The target was an HTH domain-containing protein from Haloarcula.

Target sequence: MKHVDGATLYVRTPAPMATEKRRETILGRLEALRVAGAIDDVTVTYWFRQASSTDGDPVMPSVVALEAWADDHDVSLEPAFEHHARSNWFTGTNDDVVSLPVICLALLAGGDIRAVYPHVGPTGYQSVMDGIDTLEAETSAERYSSA

Starting minibinder sequence: PKLKFQGNMGETSLFEYDGKLYAVDKEPGEYIFAEVEDEELKKYIRERLPKDKGVPSEKEQEEVKRSLEEWIRKYQ

Folding the sequences together gives this model.
């Protein structure tokens, strides 16, 4: 019922040079929507290649929220998000890490996560670009109907 | 300027060099670098990340320093 009014783009740092143009394209399309008034906010948040739930990693609350969205909607964020239960058999310690994607888009409605990209849903893989395409189409239709 | 190890975030290593904080990933055949500019991440790394676990060897630190200096000259 609530319309998407914000986007958070999660970006890996460091990231391979080859991924930079894709990131800039995605951010440019989101920013164009914000400038046009179709959404209110675009936020870029950085994360490293992996995060650890055992170290108080500041990105983990975001990761938990994104994965909770996927659980609630019966979709998968794998393989973009991959959990590794690493145990050191020699010392008996466990390192619980999650590999994070180079880019991830969360669409927000009133502060709640409405959608996360990429994900694998009932119709197959949905890319970040698929999410932006959908957002652009939805906000275009709403502006004509609601204005 | 001296390279100072600042801990690890998973497989990503953090170093201070010439007053700036850099993240380093090891890819096949090369290191990739980025300056950490996010203030919240910088604060976490400097204040909370353990500095005495997974410390790279002197040889590894010299390799990182040389590669970082080349990267800075080329891309920064």
């Amino acid at each position: 019922m609530k319309h998407v009014d914000g986007a958070t783009l999660y970006v890996r740092t460091p990231a391979p040079m080859a991924t930079e143009k894709r990131r800039e394209t995605i951010l440019g399309r989101l920013e164009a929507l914000r400038v046009a008034g179709a959404i209110d906010d675009v936020t870029v948040t950085y994360w490293f290649r992996q995060a650890s739930s055992t170290d108080g990693d500041p990105v983990m609350p975001s990761v938990v929220a994104l994965e909770a969205w996927a659980d609630d909607h019966d979709v998968s964020l794998e393989p973009a998000f991959e959990h590794h239960a690493r145990s050191n058999w020699f010392t008996g310690t466990n390192d619980d890490v999650v590999s994070l994607p180079v880019i991830c888009l969360a669409l927000l409605a009133g502060g709640d996560i409405r959608a996360v990209y990429p994900h694998v849903g009932p119709t197959g893989y949905q890319s970040v670009m698929d999410g932006i395409d959908t957002l652009e189409a939805e906000t275009s239709a709403e502006r004509y109907s609601s204005a | 300027p001296k390279l100072k190890f600042q801990g690890n975030m998973g497989e990503t290593s953090l170093f201070e060099y010439d007053g700036k904080l850099y993240a380093v990933d090891k890819e096949p055949g090369e290191y990739i670098f980025a300056e950490v500019e996010d203030e919240e991440l910088k604060k976490y790394i400097r204040e909370r990340l353990p500095k005495d676990k997974g410390v790279p060897s002197e040889k590894e630190q010299e390799e990182v320093k040389r590669s970082l200096e080349e990267w800075i000259r080329k891309y920064q």

All structures and binding effects described here came from computation rather than measurement.

The first mutant carried V36T, in a binder loop where valine rested against target F48. Binding after V36T was predicted to be far weaker than for the starting design, which remained the reference. The mutant could not be placed reliably on the target. Threonine is close to valine in size, so the likely cost was a hydroxyl group in a hydrophobic spot.

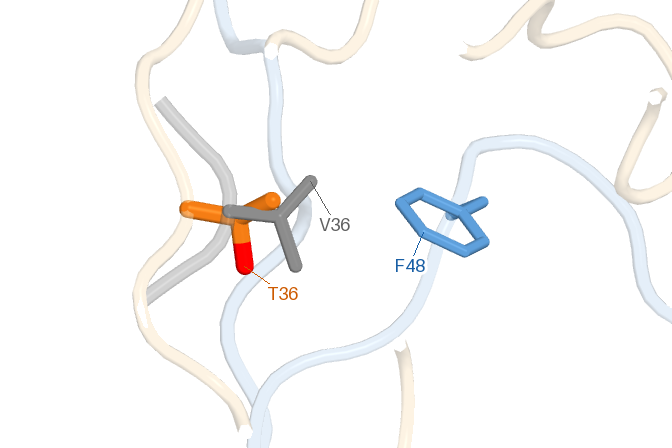
V36T overlaid on the reference pose beside target F48, with the old side chain gray, the new one orange and the target blue. The close-ups each come from a single predicted structure, whose polar contacts are dashed; the text follows the consensus of the predictions, so the two can differ.

K53R changed a binder loop lysine that had no lasting contact with the target. In simulations of the complex, this mutant was predicted to bind about as favorably as the reference, and it was not kept. Arginine found no steady partner either, and conserving the positive charge probably left the loop much as it was.

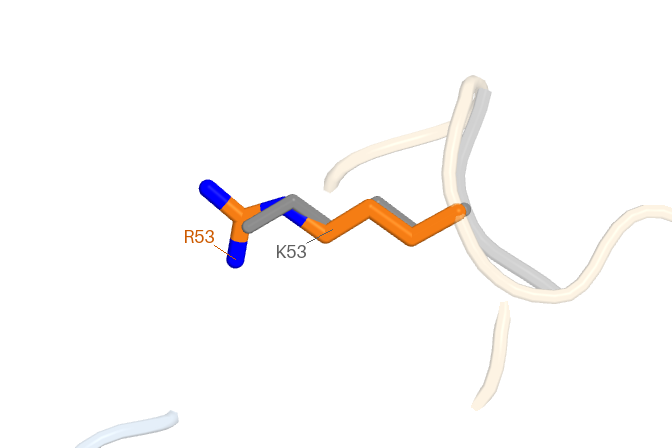
K53R, with no target residue near enough to draw.

I45S replaced an isoleucine in the binder's first helix that lay against target F48. The predicted outcome was a gain in binding, and this mutant became the reference. Serine only grazed F48, but binder M9 gained a contact with target A51, and binder E40 with target P58. The smaller side chain may have let neighboring parts of the binder settle closer.

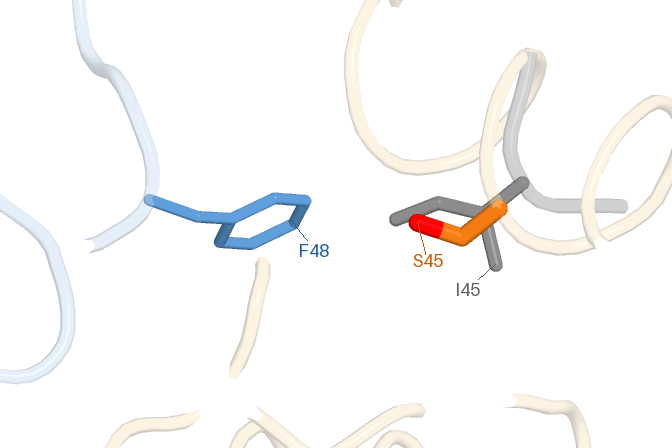
I45S beside target F48.

M9Q/R48Y altered the binder's first strand, where M9 touched target F48, Q50, A51 and D57, and its first helix, where R48 brushed target G56. The sequence containing both was predicted to bind more loosely than the reference. The binder adopted another pose, with Q9 against target M17 and its new tyrosine lacking a steady partner. Lost methionine packing was a plausible cause, although this mutant could not separate the two replacements.

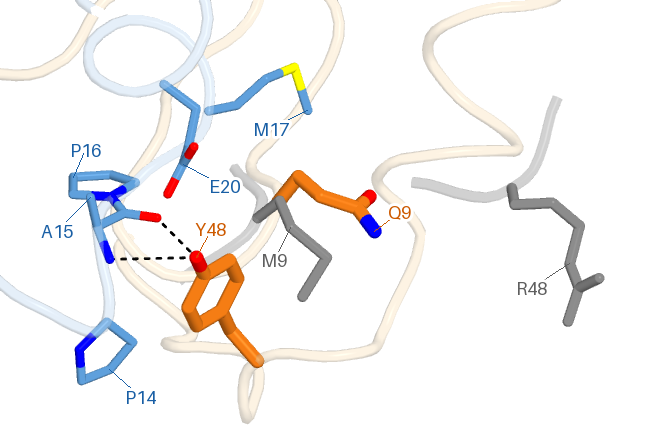
M9Q/R48Y, with the reference overlaid on the mutant's pose, near target P14, A15, P16, M17 and E20.

G10I/E40K replaced a binder loop glycine that lightly touched target Q50 and R86, along with the first-helix glutamate that met target P58. Computed binding after this pair was far weaker, and no dependable arrangement of the complex emerged. Isoleucine could have strained the loop, while lysine reversed a charge at the interface, and either might have contributed.

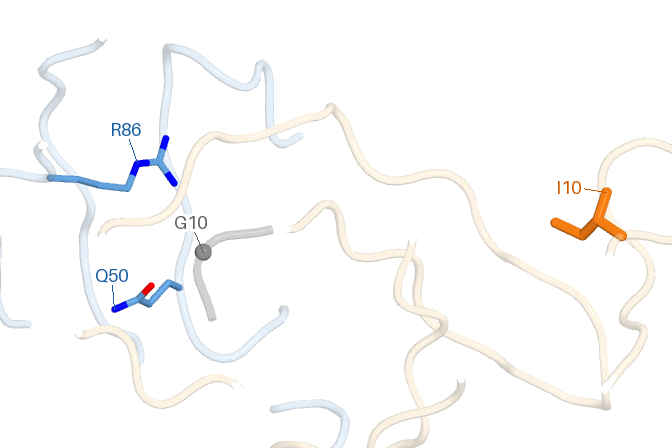
G10I overlaid on the reference pose beside target Q50 and R86.

M9Q/D25N changed the binder methionine lying across target F48, Q50, A51 and D57, plus a third-strand aspartate that touched target P14 and formed a salt bridge with target R49. Simulations predicted that the mutant would bind far less favorably than the reference. It had no convincing placement, perhaps because two parts of the interface were disturbed at once.

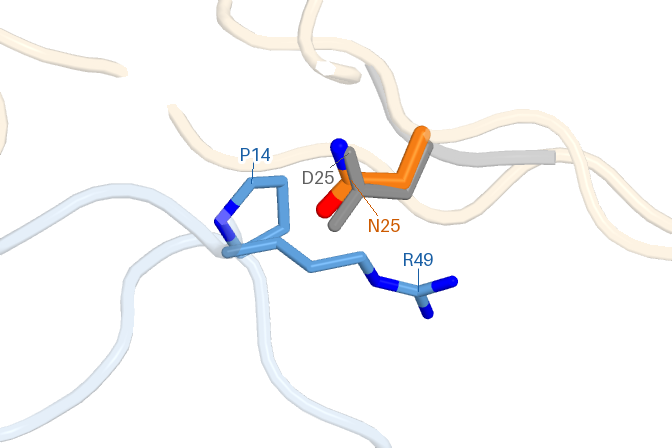
D25N overlaid on the reference pose beside target P14 and R49.

M9Q was then made alone, at the same binder position facing target F48, Q50, A51 and D57. The modelled outcome was a loss of binding. The binder again sat differently, with Q9 against target M17, so this replacement was enough to move it without R48Y. In this background, a polar amide apparently could not hold the patch that methionine had covered.

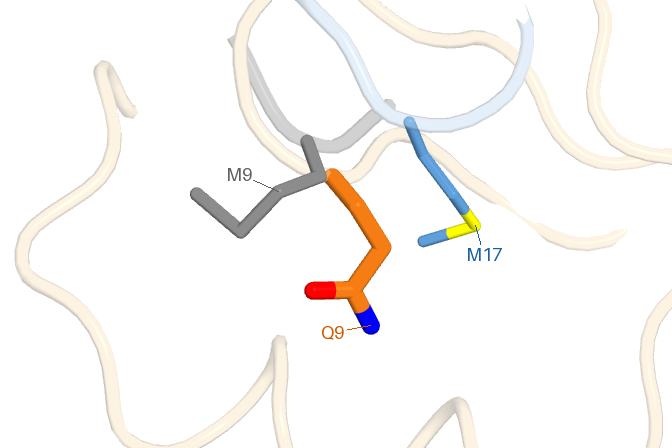
M9Q beside target M17, with the reference overlaid on the mutant's pose.

G10I was also made alone, replacing the binder glycine that skimmed target Q50 and R86. The sequence containing it was predicted to bind far more loosely. The pose shifted and isoleucine found no stable contact. Binder E11 lost its backbone hydrogen bond to target Q50, while binder T12 and Y44 lost their packing against target F48 and G56, respectively. With these neighbors, the loop seemed unable to accommodate a branched side chain.

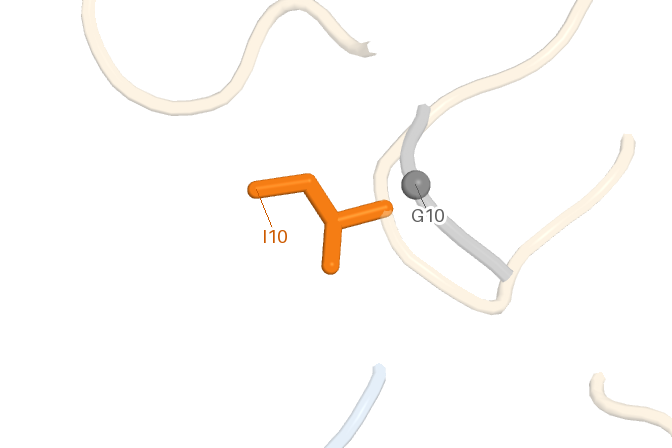
G10I, with the reference overlaid on the mutant's pose and no target residue near enough to draw.

K53H returned to the binder loop lysine, which in the I45S reference leaned on target T91. Predicted binding after K53H was weaker. Histidine made no lasting contact, and the binder took a different pose. Since arginine had been tolerated in the starting design, this position may have preferred a long, positively charged side chain.

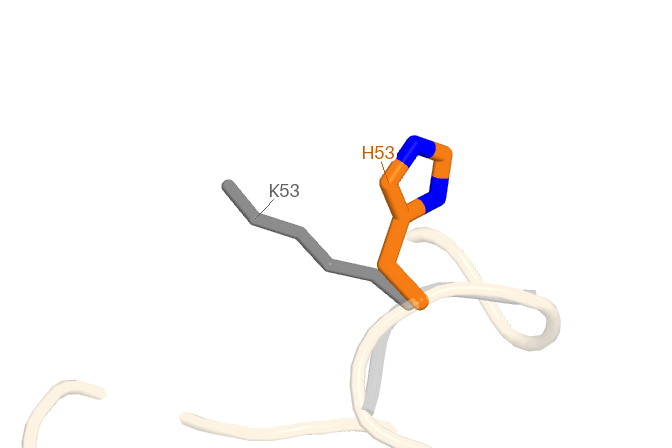
K53H, with the reference overlaid on the mutant's pose and no target residue within drawing range.

Y44W enlarged a tyrosine in the binder's first helix that lay along target G56, D57 and P58. The mutant was predicted to bind less favorably than the reference. It docked differently, with tryptophan holding no steady contact. The larger ring system probably fitted this target loop less well than tyrosine did.

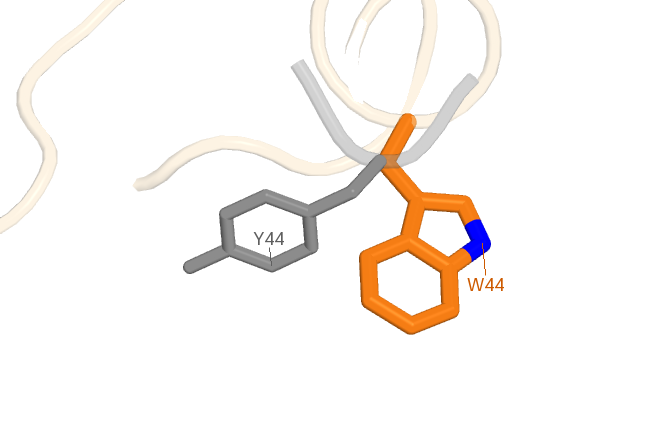
Y44W, with the reference overlaid on the mutant's pose and no target residue close enough to show.

K26E/A34Q replaced a lysine in the binder's third strand that just reached target R49 and an alanine in its fourth strand that sat against target P14. The computed outcome was a large loss of binding, with no reliable pose. Glutamate might have been expected to suit a nearby arginine, which made crowding of the proline by glutamine the more tempting explanation, but neither replacement was tested alone.

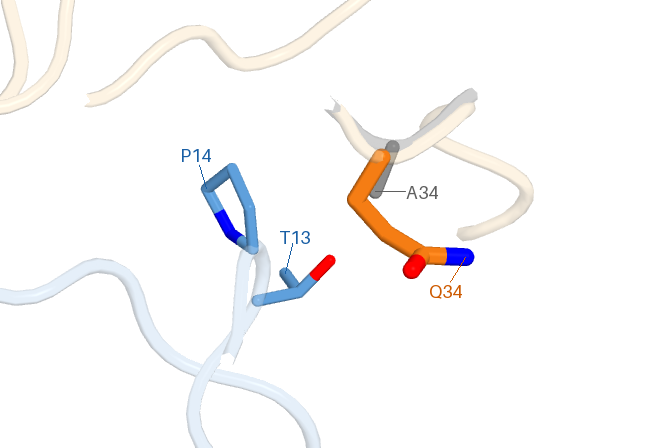
A34Q overlaid on the reference pose beside target T13 and P14.

D25N on its own neutralized the binder aspartate that touched target P14 and paired with target R49. The sequence containing it was predicted to bind more tightly, making I45S/D25N the reference. Asparagine packed against both target residues and formed a hydrogen bond to the backbone of P14. Its amide can donate such a bond, unlike a carboxylate, which may have outweighed the lost salt bridge. Elsewhere, binder E11 gained a salt bridge with target R86, binder Y44 traded packing at target G56 for a hydrogen bond to target D55, and binder E40 left target P58.

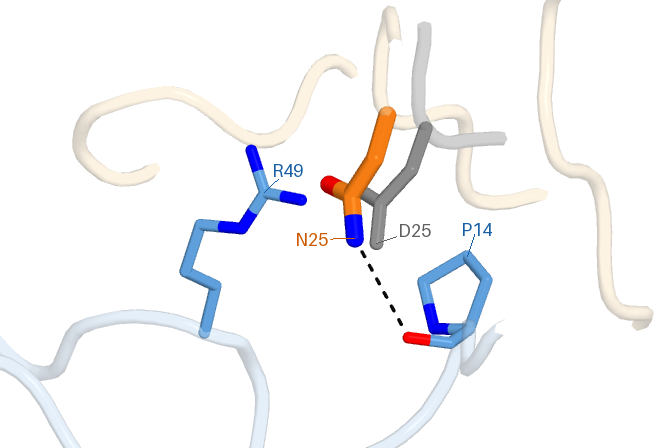
D25N beside target P14 and R49.

R48Y replaced the binder's first-helix arginine, which now formed a hydrogen bond to the backbone of target D55. Modelled binding after R48Y was far weaker, and the mutant's position on the target was uncertain. A rigid aromatic ring likely could not reproduce the reach and hydrogen bonding of arginine.

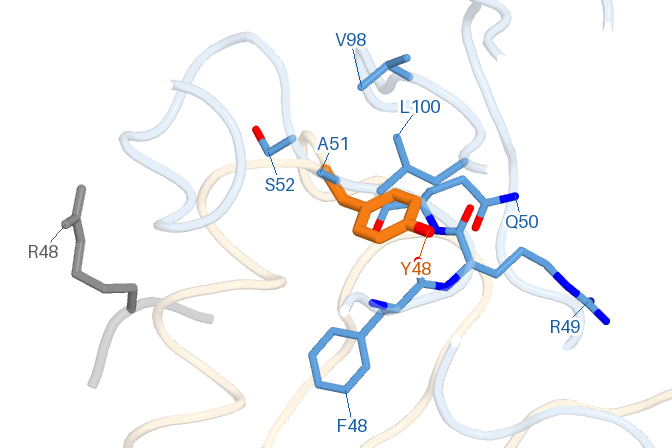
R48Y overlaid on the reference pose near target F48, R49, Q50, A51, S52, V98 and L100.

Y31W/E60Y changed the binder's fourth strand, where Y31 met target W89, and its second helix, where E60 met target F90. In the modelled complex, this mutant bound far less favorably than the reference. Neither new ring kept a steady contact. Binder M9 also lost target S52, and binder E11 lost both its packing against target Q50 and its salt bridge with target R86. Added bulk may have displaced the target's aromatic pair, though the share of each replacement was unknown.

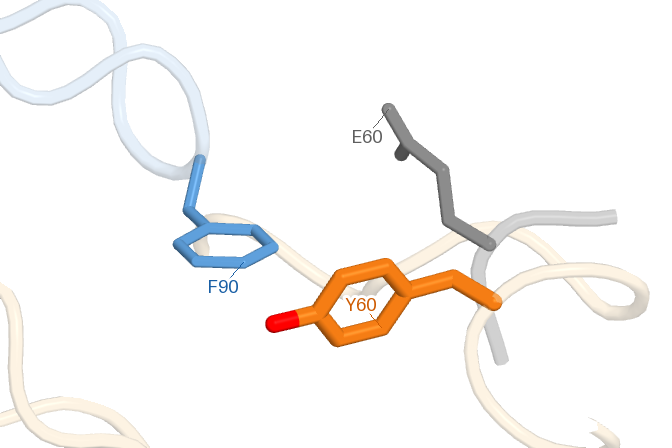
E60Y beside target F90.

M9Q/G10I altered adjacent binder residues, of which M9 now touched target F48, Q50, A51 and S52, and G10 made a backbone hydrogen bond to target N88. The predicted outcome was a gain in binding, and both replacements joined the reference. Binder Q9 stayed against target F48 and formed hydrogen bonds to target D57 and the backbone of target Q50, while binder I10 nestled against target Q50, A51 and V97. Binder E40 regained target P58, and binder Y44 reached target F48. In exchange, binder V36 left that phenylalanine, and binder E11 gave up its packing and backbone hydrogen bond with target Q50.

Each replacement had been unfavorable alone, before D25N was adopted. Moreover, this sequence differed from the poorly performing M9Q/D25N mutant only by G10I. Isoleucine may therefore have supplied the hydrophobic packing that held glutamine in place for hydrogen bonding. Whether isoleucine in turn needed binder Q9, N25 or both was not established.

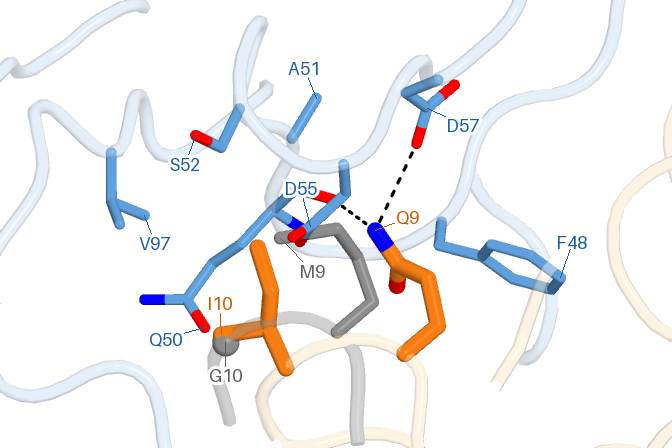
M9Q/G10I among target F48, Q50, A51, S52, D55, D57 and V97.

E11W/A34V replaced the binder loop glutamate that formed a salt bridge with target R49 and the fourth-strand alanine against target P14. Binding after this pair was computed to be far weaker, and no trustworthy pose was found. Removing the charge pair or crowding either site could have been responsible.

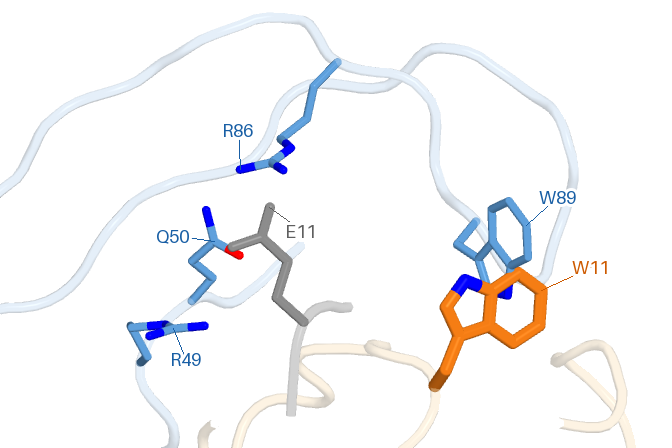
E11W overlaid on the reference pose near target R49, Q50, R86 and W89.

A34H/L49Y changed the same binder alanine at target P14, together with a binder loop leucine that had no persistent target contact. The sequence containing them was predicted to bind far more loosely, and it could not be positioned with confidence. Histidine may have been too large beside the proline, although an effect of L49Y on the binder's own fold could not be excluded.

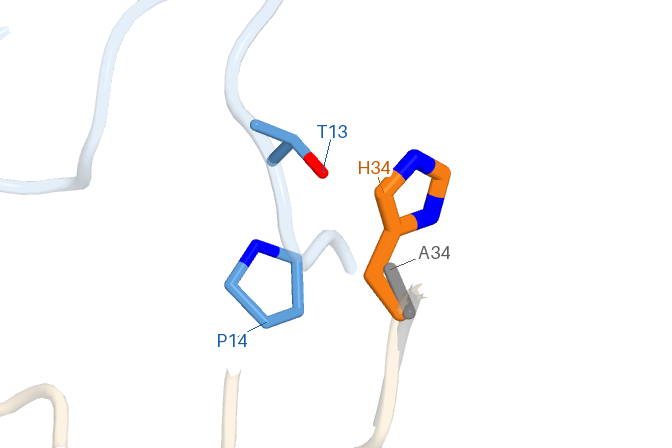
A34H overlaid on the reference pose beside target T13 and P14.

The best design overall carried M9Q/G10I/D25N/I45S. It was predicted to bind far better than the starting design, with a confidently modelled interface.

Final sequence: PKLKFQGNQIETSLFEYDGKLYAVNKEPGEYIFAEVEDEELKKYSRERLPKDKGVPSEKEQEEVKRSLEEWIRKYQ

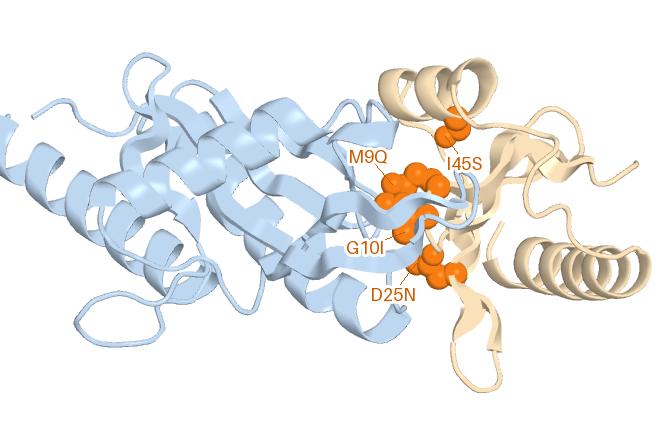
The whole final complex, with the target pale blue, the binder pale orange and the side chains that differ from the start as orange spheres.

The predictions favored a binder that surrounded target F48, using Q9, T12, L14, L41 and Y44, with binder D38 and L41 also covering target Y46. More hydrophobic bulk there was not always helpful, since serine did better than isoleucine at binder position 45, and tyrosine better than tryptophan at position 44, along target G56 to P58. Binder Q9 and I10 were favored as a pair in the presence of N25, one providing hydrogen bonds and the other nonpolar packing.

A second patch, target P14 to M17, was covered by binder A23, N25, I32, A34 and Y75. Here the predictions favored a neutral amide over aspartate at position 25 and probably a small residue at position 34, although the larger ones were only tried alongside other replacements. Binder E11 and E27 supplied the negative charges that paired with target R49.

The predictions argued against threonine at binder position 36, tyrosine at 48, histidine at 53, and M9Q or G10I without their accompanying replacements. Every mutant that introduced a new aromatic side chain was also expected to bind worse. Because three of the four retained replacements had appeared in unfavorable mutants, a replacement's predicted value was best judged together with the residues around it.